# Side-chain changes in a minibinder against a PadR domain protein

The starting design is a 63-residue helical minibinder that the prediction cannot place with confidence on its target, Transcription regulator PadR N-terminal domain-containing protein. Every structure and effect described here is computed rather than measured.

Target sequence: MKHTGRHTGAFLLLFLTEGDSYGGRLLQKCEEELPLNPIDSAILYRTLKTLEKEGAVESYLDTSNQDKPMKMYKITTVGKRKLEDFQIDIEEKIKNLSFFLNKYKKWRESNHD

Starting design: QSEEELKERILEIMDELMNEFRKLLKKYFKKSGLGSEDSYEFIDYVMNAMFNAYDKVEEALSQ

In silico complex, binder last:
């Protein structure tokens, strides 16, 4: 079941509100903080490209360490609006999923375990 | 269409290779005792270069 690919952008934008970051660190945050992490390297880098094309993030080279220039990402005003749209969409989906779980629980209780 | 199915399959293979390559990089850096923040930054640098190459392949497949 592929249940999280369409919300990858939401999580990446959310993490970027905590500060500018690079792809590898964002992937590490996904691995460490998401209870059920569906995001792998291919999904993450492709999603960052899409977000950049949409104007939701900007990339820049951090040259503070000249030996290891890093491609950093920063959330934009467009990205913050997209994050608000994601929040609304997620709440609507939670309403339907909560309805399912509540109805399932009532079915289980009527079958008297 | 068969051509569209082939393009999708190629991109899926490339996604799998990209994920396996990152795992291999992490494995070898850990095995070499290079588990510092610097090794993760180098891995990220390499992965961005790999994705740029794969992105060019995706563009070529769209033409």
């Amino acid at each position: 079941m592929k249940h999280t690919g369409r919300h990858t952008g939401a999580f990446l934008l959310l993490f970027l509100t905590e500060g500018d970051s690079y792809g590898g660190r964002l992937l590490q945050k996904c691995e460490e903080e998401l209870p059920l992490n569906p995001i792998d390297s291919a999904i993450l880098y492709r999603t960052l490209k899409t977000l950049e094309k949409e104007g939701a993030v900007e990339s820049y080279l951090d040259t503070s360490n000249q030996d290891k220039p890093m491609k950093m990402y920063k959330i934009t005003t467009v990205g913050k609006r997209k994050l608000e749209d994601f929040q609304i969409d997620i709440e609507e989906k939670i309403k339907n999923l909560s309805f399912f779980l509540n109805k399932y629980k009532k079915w289980r209780e009527s079958n008297h375990d | 269409q068969s051509e569209e199915e082939l393009k999708e399959r190629i991109l899926e293979i490339m996604d799998e290779l990209m994920n396996e390559f990152r795992k291999l990089l992490k494995k070898y850096f850990k095995k070499s005792g290079l588990g510092s923040e610097d090794s993760y930054e180098f891995i990220d640098y390499v992965m961005n270069a790999m994705f740029n190459a794969y992105d060019k392949v995706e563009e070529a497949l769209s033409q």

Each candidate modifies the best design so far and is compared with it. Changed positions always belong to the binder.

## 1. Position 36

S to K at position 36, in helix 2, appears beneficial to predicted binding and is kept. The lysine makes no steady contact with the target, so the contacts leave the gain unexplained.

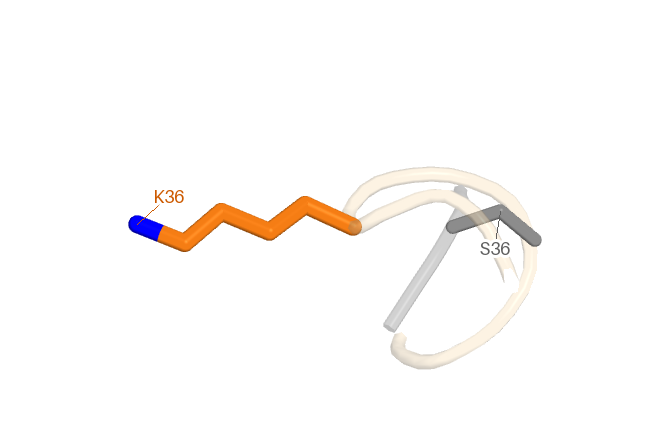
S to K at position 36, old side chain gray and new orange, with no target residues (blue in other close-ups) near enough to draw. Throughout, dashed lines are the polar contacts of just the one model drawn; some don't hold up in repeat predictions, and the text doesn't count them.

## 2. Positions 51 and 54

With F to A at position 51 and Y to N at position 54, both in helix 2, the predicted interface is about as good as before, and neither change is kept. The smaller side chains give up most of the packing against target Y45, R46 and K49, and a hydrogen bond to R46. Binder E37 also loses its salt bridge with target R25. A new hydrogen bond from binder N52 to target K49 may partly compensate.

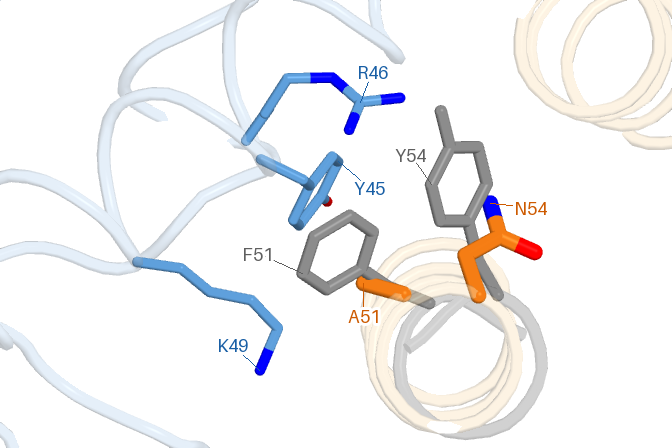
F to A at position 51 and Y to N at position 54, with target Y45, R46 and K49.

## 3. Position 37

E to R at position 37, in helix 2, probably weakens binding in the model and is discarded. The glutamate hydrogen-bonds to target Y22 and pairs with target R25, whereas the arginine variant has no reliable placement. Repulsion from R25 is a plausible cause.

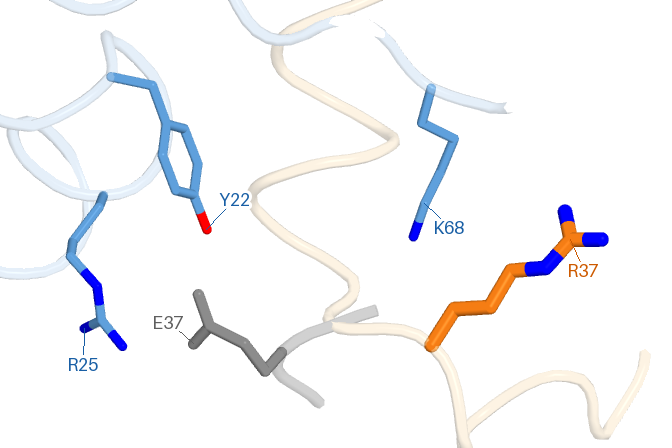
E to R at position 37, laid onto the earlier pose, with target Y22, R25 and K68.

## 4. Position 47

M to L at position 47, in helix 2, appears to help predicted binding and is carried forward. Both residues rest against target Y45, where the less flexible leucine may fit better. In helix 1, binder M18 shifts from target Y45 to S41, binder N19 trades a hydrogen bond to target A42 for one to S41, and binder R22 gains one to target Q28.

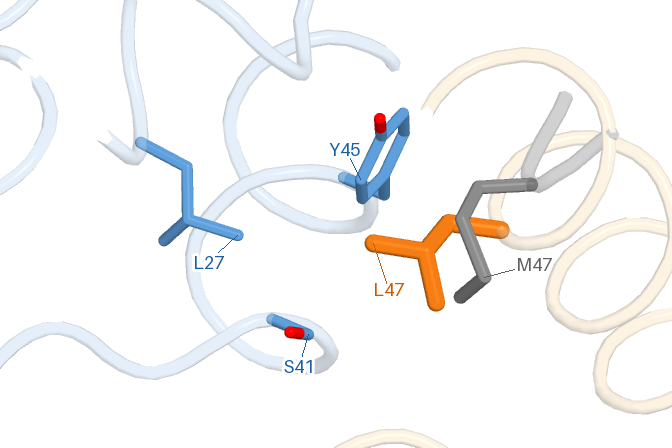
M to L at position 47, with target L27, S41 and Y45.

## 5. Position 55

For D to S at position 55, in helix 2, the predicted interface is worse, so aspartate stays. It forms a salt bridge with target K49, which the neutral serine only grazes. That loss probably matters, and a new salt bridge between binder E58 and target R46 does not make up for it.

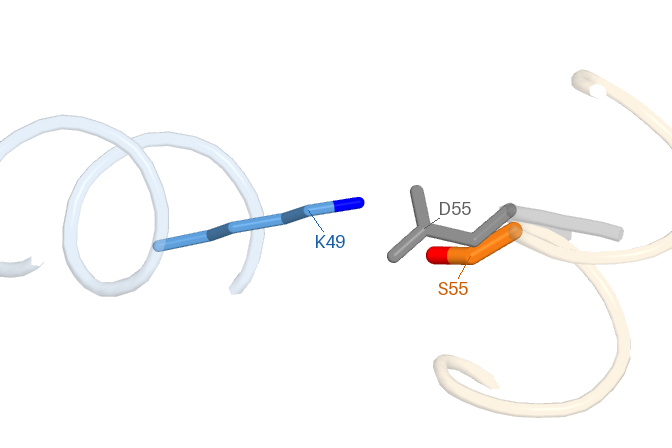
D to S at position 55, with target K49.

## 6. Positions 38 and 45

D to W at position 38 with Y to V at position 45, both in helix 2, is expected to loosen binding, and the pair is dropped. Tryptophan replaces a salt bridge to target K68 with packing. Binder Y45 lies against target K68, P69 and M70 and hydrogen-bonds to the P69 backbone, while valine scarcely reaches this patch. Either loss could be responsible.

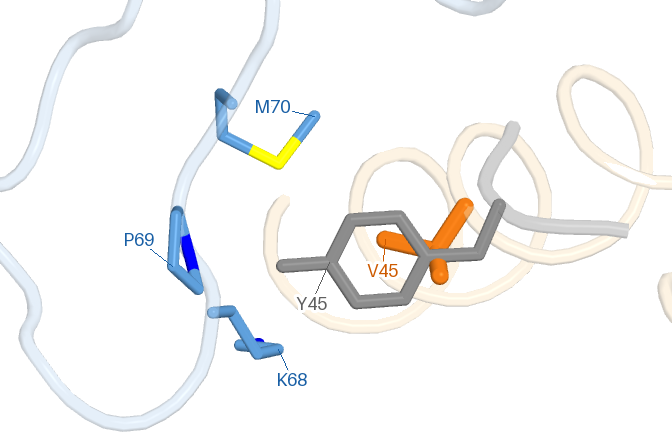
Y to V at position 45, with target K68, P69 and M70.

## 7. Position 11

L to E at position 11, in helix 1, appears strongly detrimental to predicted binding and is rejected. The leucine has no lasting target contact, and the glutamate gains a salt bridge with target R46, yet binder R22 and K26 lose their hydrogen bonds to target Q28. The leucine may support the binder's own fold, which a charge would disturb.

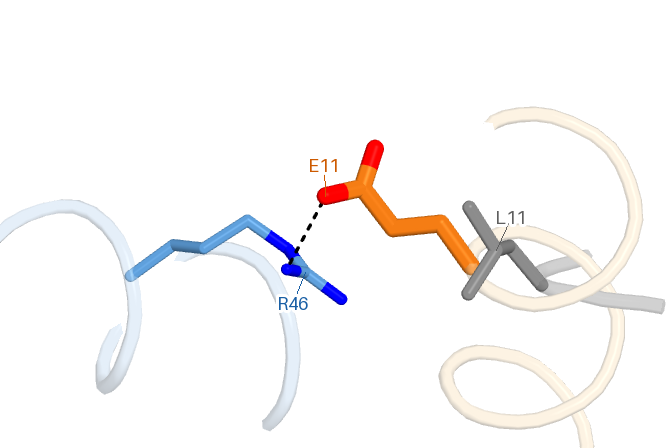
L to E at position 11, with target R46.

## 8. Position 19

With S in place of N at position 19, in helix 1, the modelled interface falls below that of the best design so far, and asparagine stays. Its amide, both donor and acceptor, hydrogen-bonds to target D40 and S41, including the S41 backbone. Serine holds none of these contacts, presumably because it is too short.

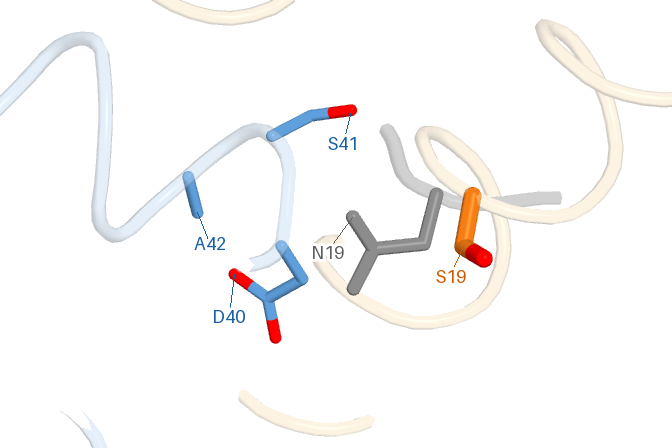
N to S at position 19, with target D40, S41 and A42.

## 9. Position 44

D to E at position 44, in helix 2, leaves predicted binding much weaker and is discarded. The aspartate sits against target Y22, G24 and M70, hydrogen-bonding to the G24 backbone and to target Y45. Glutamate keeps the charge, but the pose becomes uncertain, suggesting that the site cannot accommodate an extra methylene.

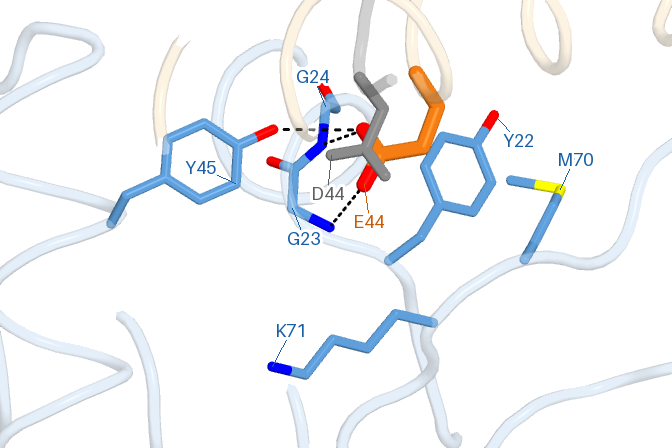
D to E at position 44, with target Y22, G23, G24, Y45, M70 and K71.

## 10. Positions 22, 52 and 58

R to Y at position 22, N to D at position 52 and E to D at position 58 together appear highly beneficial to predicted binding, and all are kept. In helix 1, the arginine touches target L27, hydrogen-bonds to Q28 and pairs with E31. The tyrosine instead packs against target L27, E31 and S41 and hydrogen-bonds to E31. Positions 52 and 58, in helix 2, make no steady target contact before or after. The ring's broader packing is a plausible explanation, but no candidate isolates it.

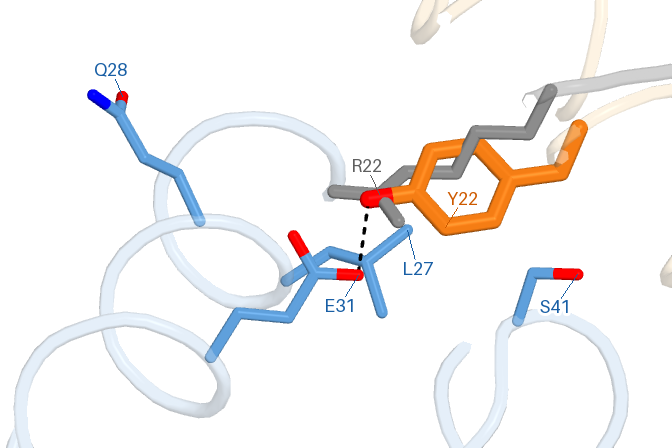
R to Y at position 22, with target L27, Q28, E31 and S41.

## 11. Position 44

For D to N at position 44, the predicted interface is poorer, and aspartate remains. Asparagine preserves the hydrogen bonds to target G24 and Y45 but loses the one to the G23 backbone, along with packing on G23 and M70. These glycines begin a helix, where exposed backbone NH groups suit a carboxylate. Taken with the glutamate result, this suggests that both length and charge matter.

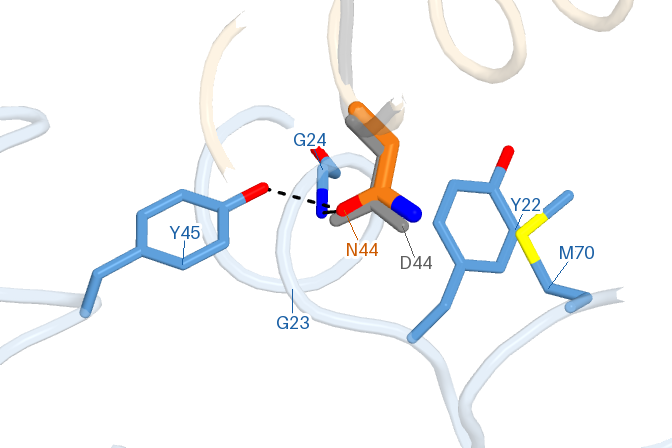
D to N at position 44, with target Y22, G23, G24, Y45 and M70.

## 12. Positions 42 and 51

F to R at position 42 with F to A at position 51, both in helix 2, probably tightens binding in the model, and both are adopted. At 42, a marginal contact with target K68 gives way to a like charge nearby, which hardly explains a gain. At 51, alanine keeps contact with target Y45 but releases R46 and K49. This may make room for binder Y54, now against R46, and binder D52, now paired with K49. Neither change can be credited alone, and the same alanine brings no net gain in candidate 2.

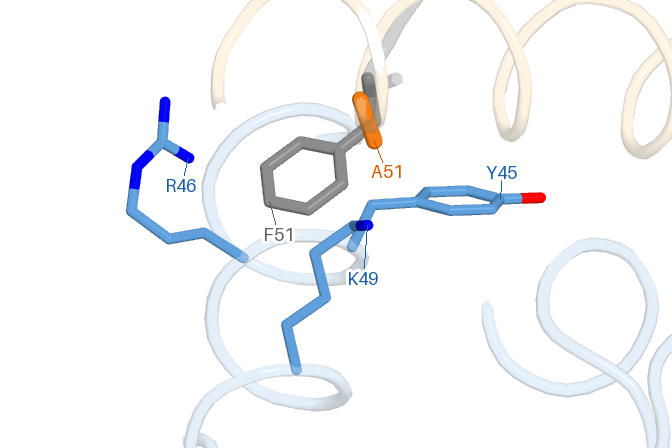
F to A at position 51, with target Y45, R46 and K49.

## 13. Position 19

N to L at position 19 appears to harm predicted binding and is not kept. Leucine rests on target D40 and A42 but cannot reproduce the amide's hydrogen bonds to D40, S41 and the A42 backbone. Since serine also fares worse, the position seems to need polarity as well as reach.

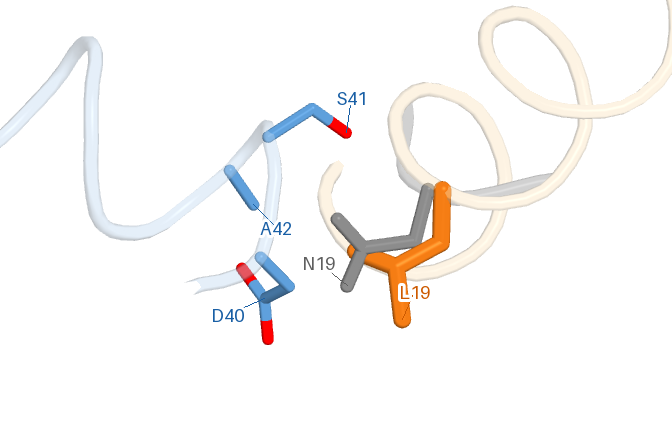
N to L at position 19, with target D40, S41 and A42.

## 14. Positions 18, 38 and 48

With M to I at position 18, D to E at position 38 and N to T at position 48, the predicted interface roughly equals that of the best design so far, which stands. In helix 1, isoleucine packs on target S41 and A42 as methionine does, and adds a backbone hydrogen bond to S41. In helix 2, neither acid at 38 engages the target, and threonine loses most of the asparagine's contact with target Y45. Small effects may cancel.

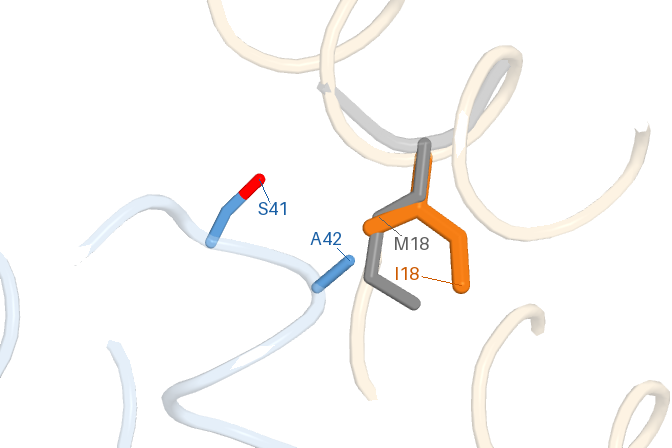
M to I at position 18, with target S41 and A42.

## 15. Position 37

E to D at position 37 is expected to leave binding about as tight and is not adopted. The shorter acid loses the hydrogen bond to target Y22 and only brushes Y22 and R25. Given the arginine result, avoiding positive charge here seems more important than that bond.

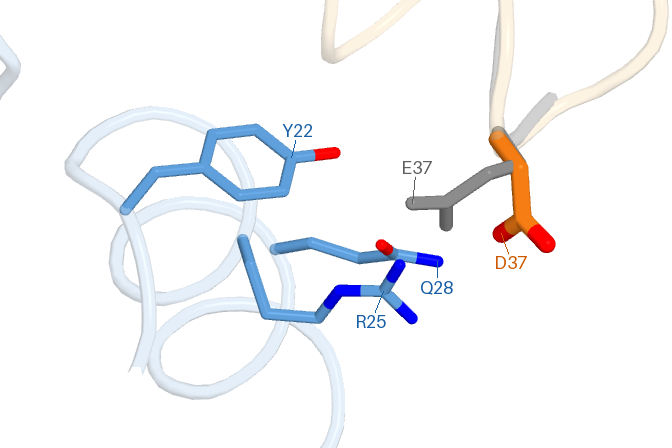
E to D at position 37, with target Y22, R25 and Q28.

## 16. Position 38

D to E at position 38, on its own, appears inconsequential for predicted binding, and aspartate stays. Neither side chain holds a target contact in this design, which fits the outcome.

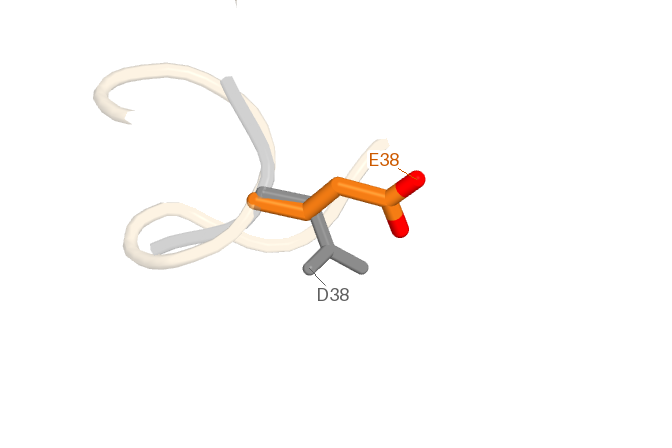
D to E at position 38, with no target residue near enough to draw.

## What the predictions favor

Candidate 12 is the best design overall, with a confidently placed interface and far better predicted binding than the start. It carries K36, L47, Y22, D52, D58, R42 and A51.

Final design: QSEEELKERILEIMDELMNEFYKLLKKYFKKSGLGKEDSYERIDYVLNAMADAYDKVDEALSQ

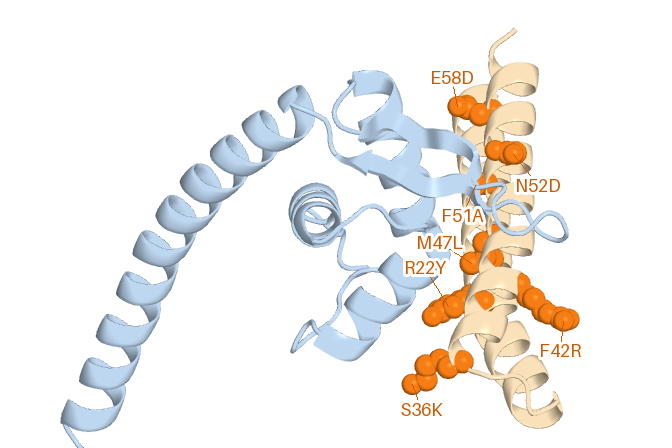
The final complex, target pale blue and binder pale orange, with side chains that differ from the start as orange spheres.

The predictions favor a short acid at binder position 44, against the backbone of target G23 and G24, and asparagine at 19, beside target D40, S41 and A42. They also favor an acid at 55 facing target K49, and leucine over methionine at 47 against target Y45. Tyrosine at 22, over target L27 and E31, and alanine at 51 belong to favored combinations, though neither is tested alone. Lysine at 36 helps and ends up paired with target E32. Either acid serves at 37 and 38.

The predictions disfavor arginine at 37, glutamate for the leucine at 11, serine at 55, serine or leucine at 19, and tryptophan at 38 combined with valine at 45. Above all, they argue against lengthening or neutralizing the aspartate at 44.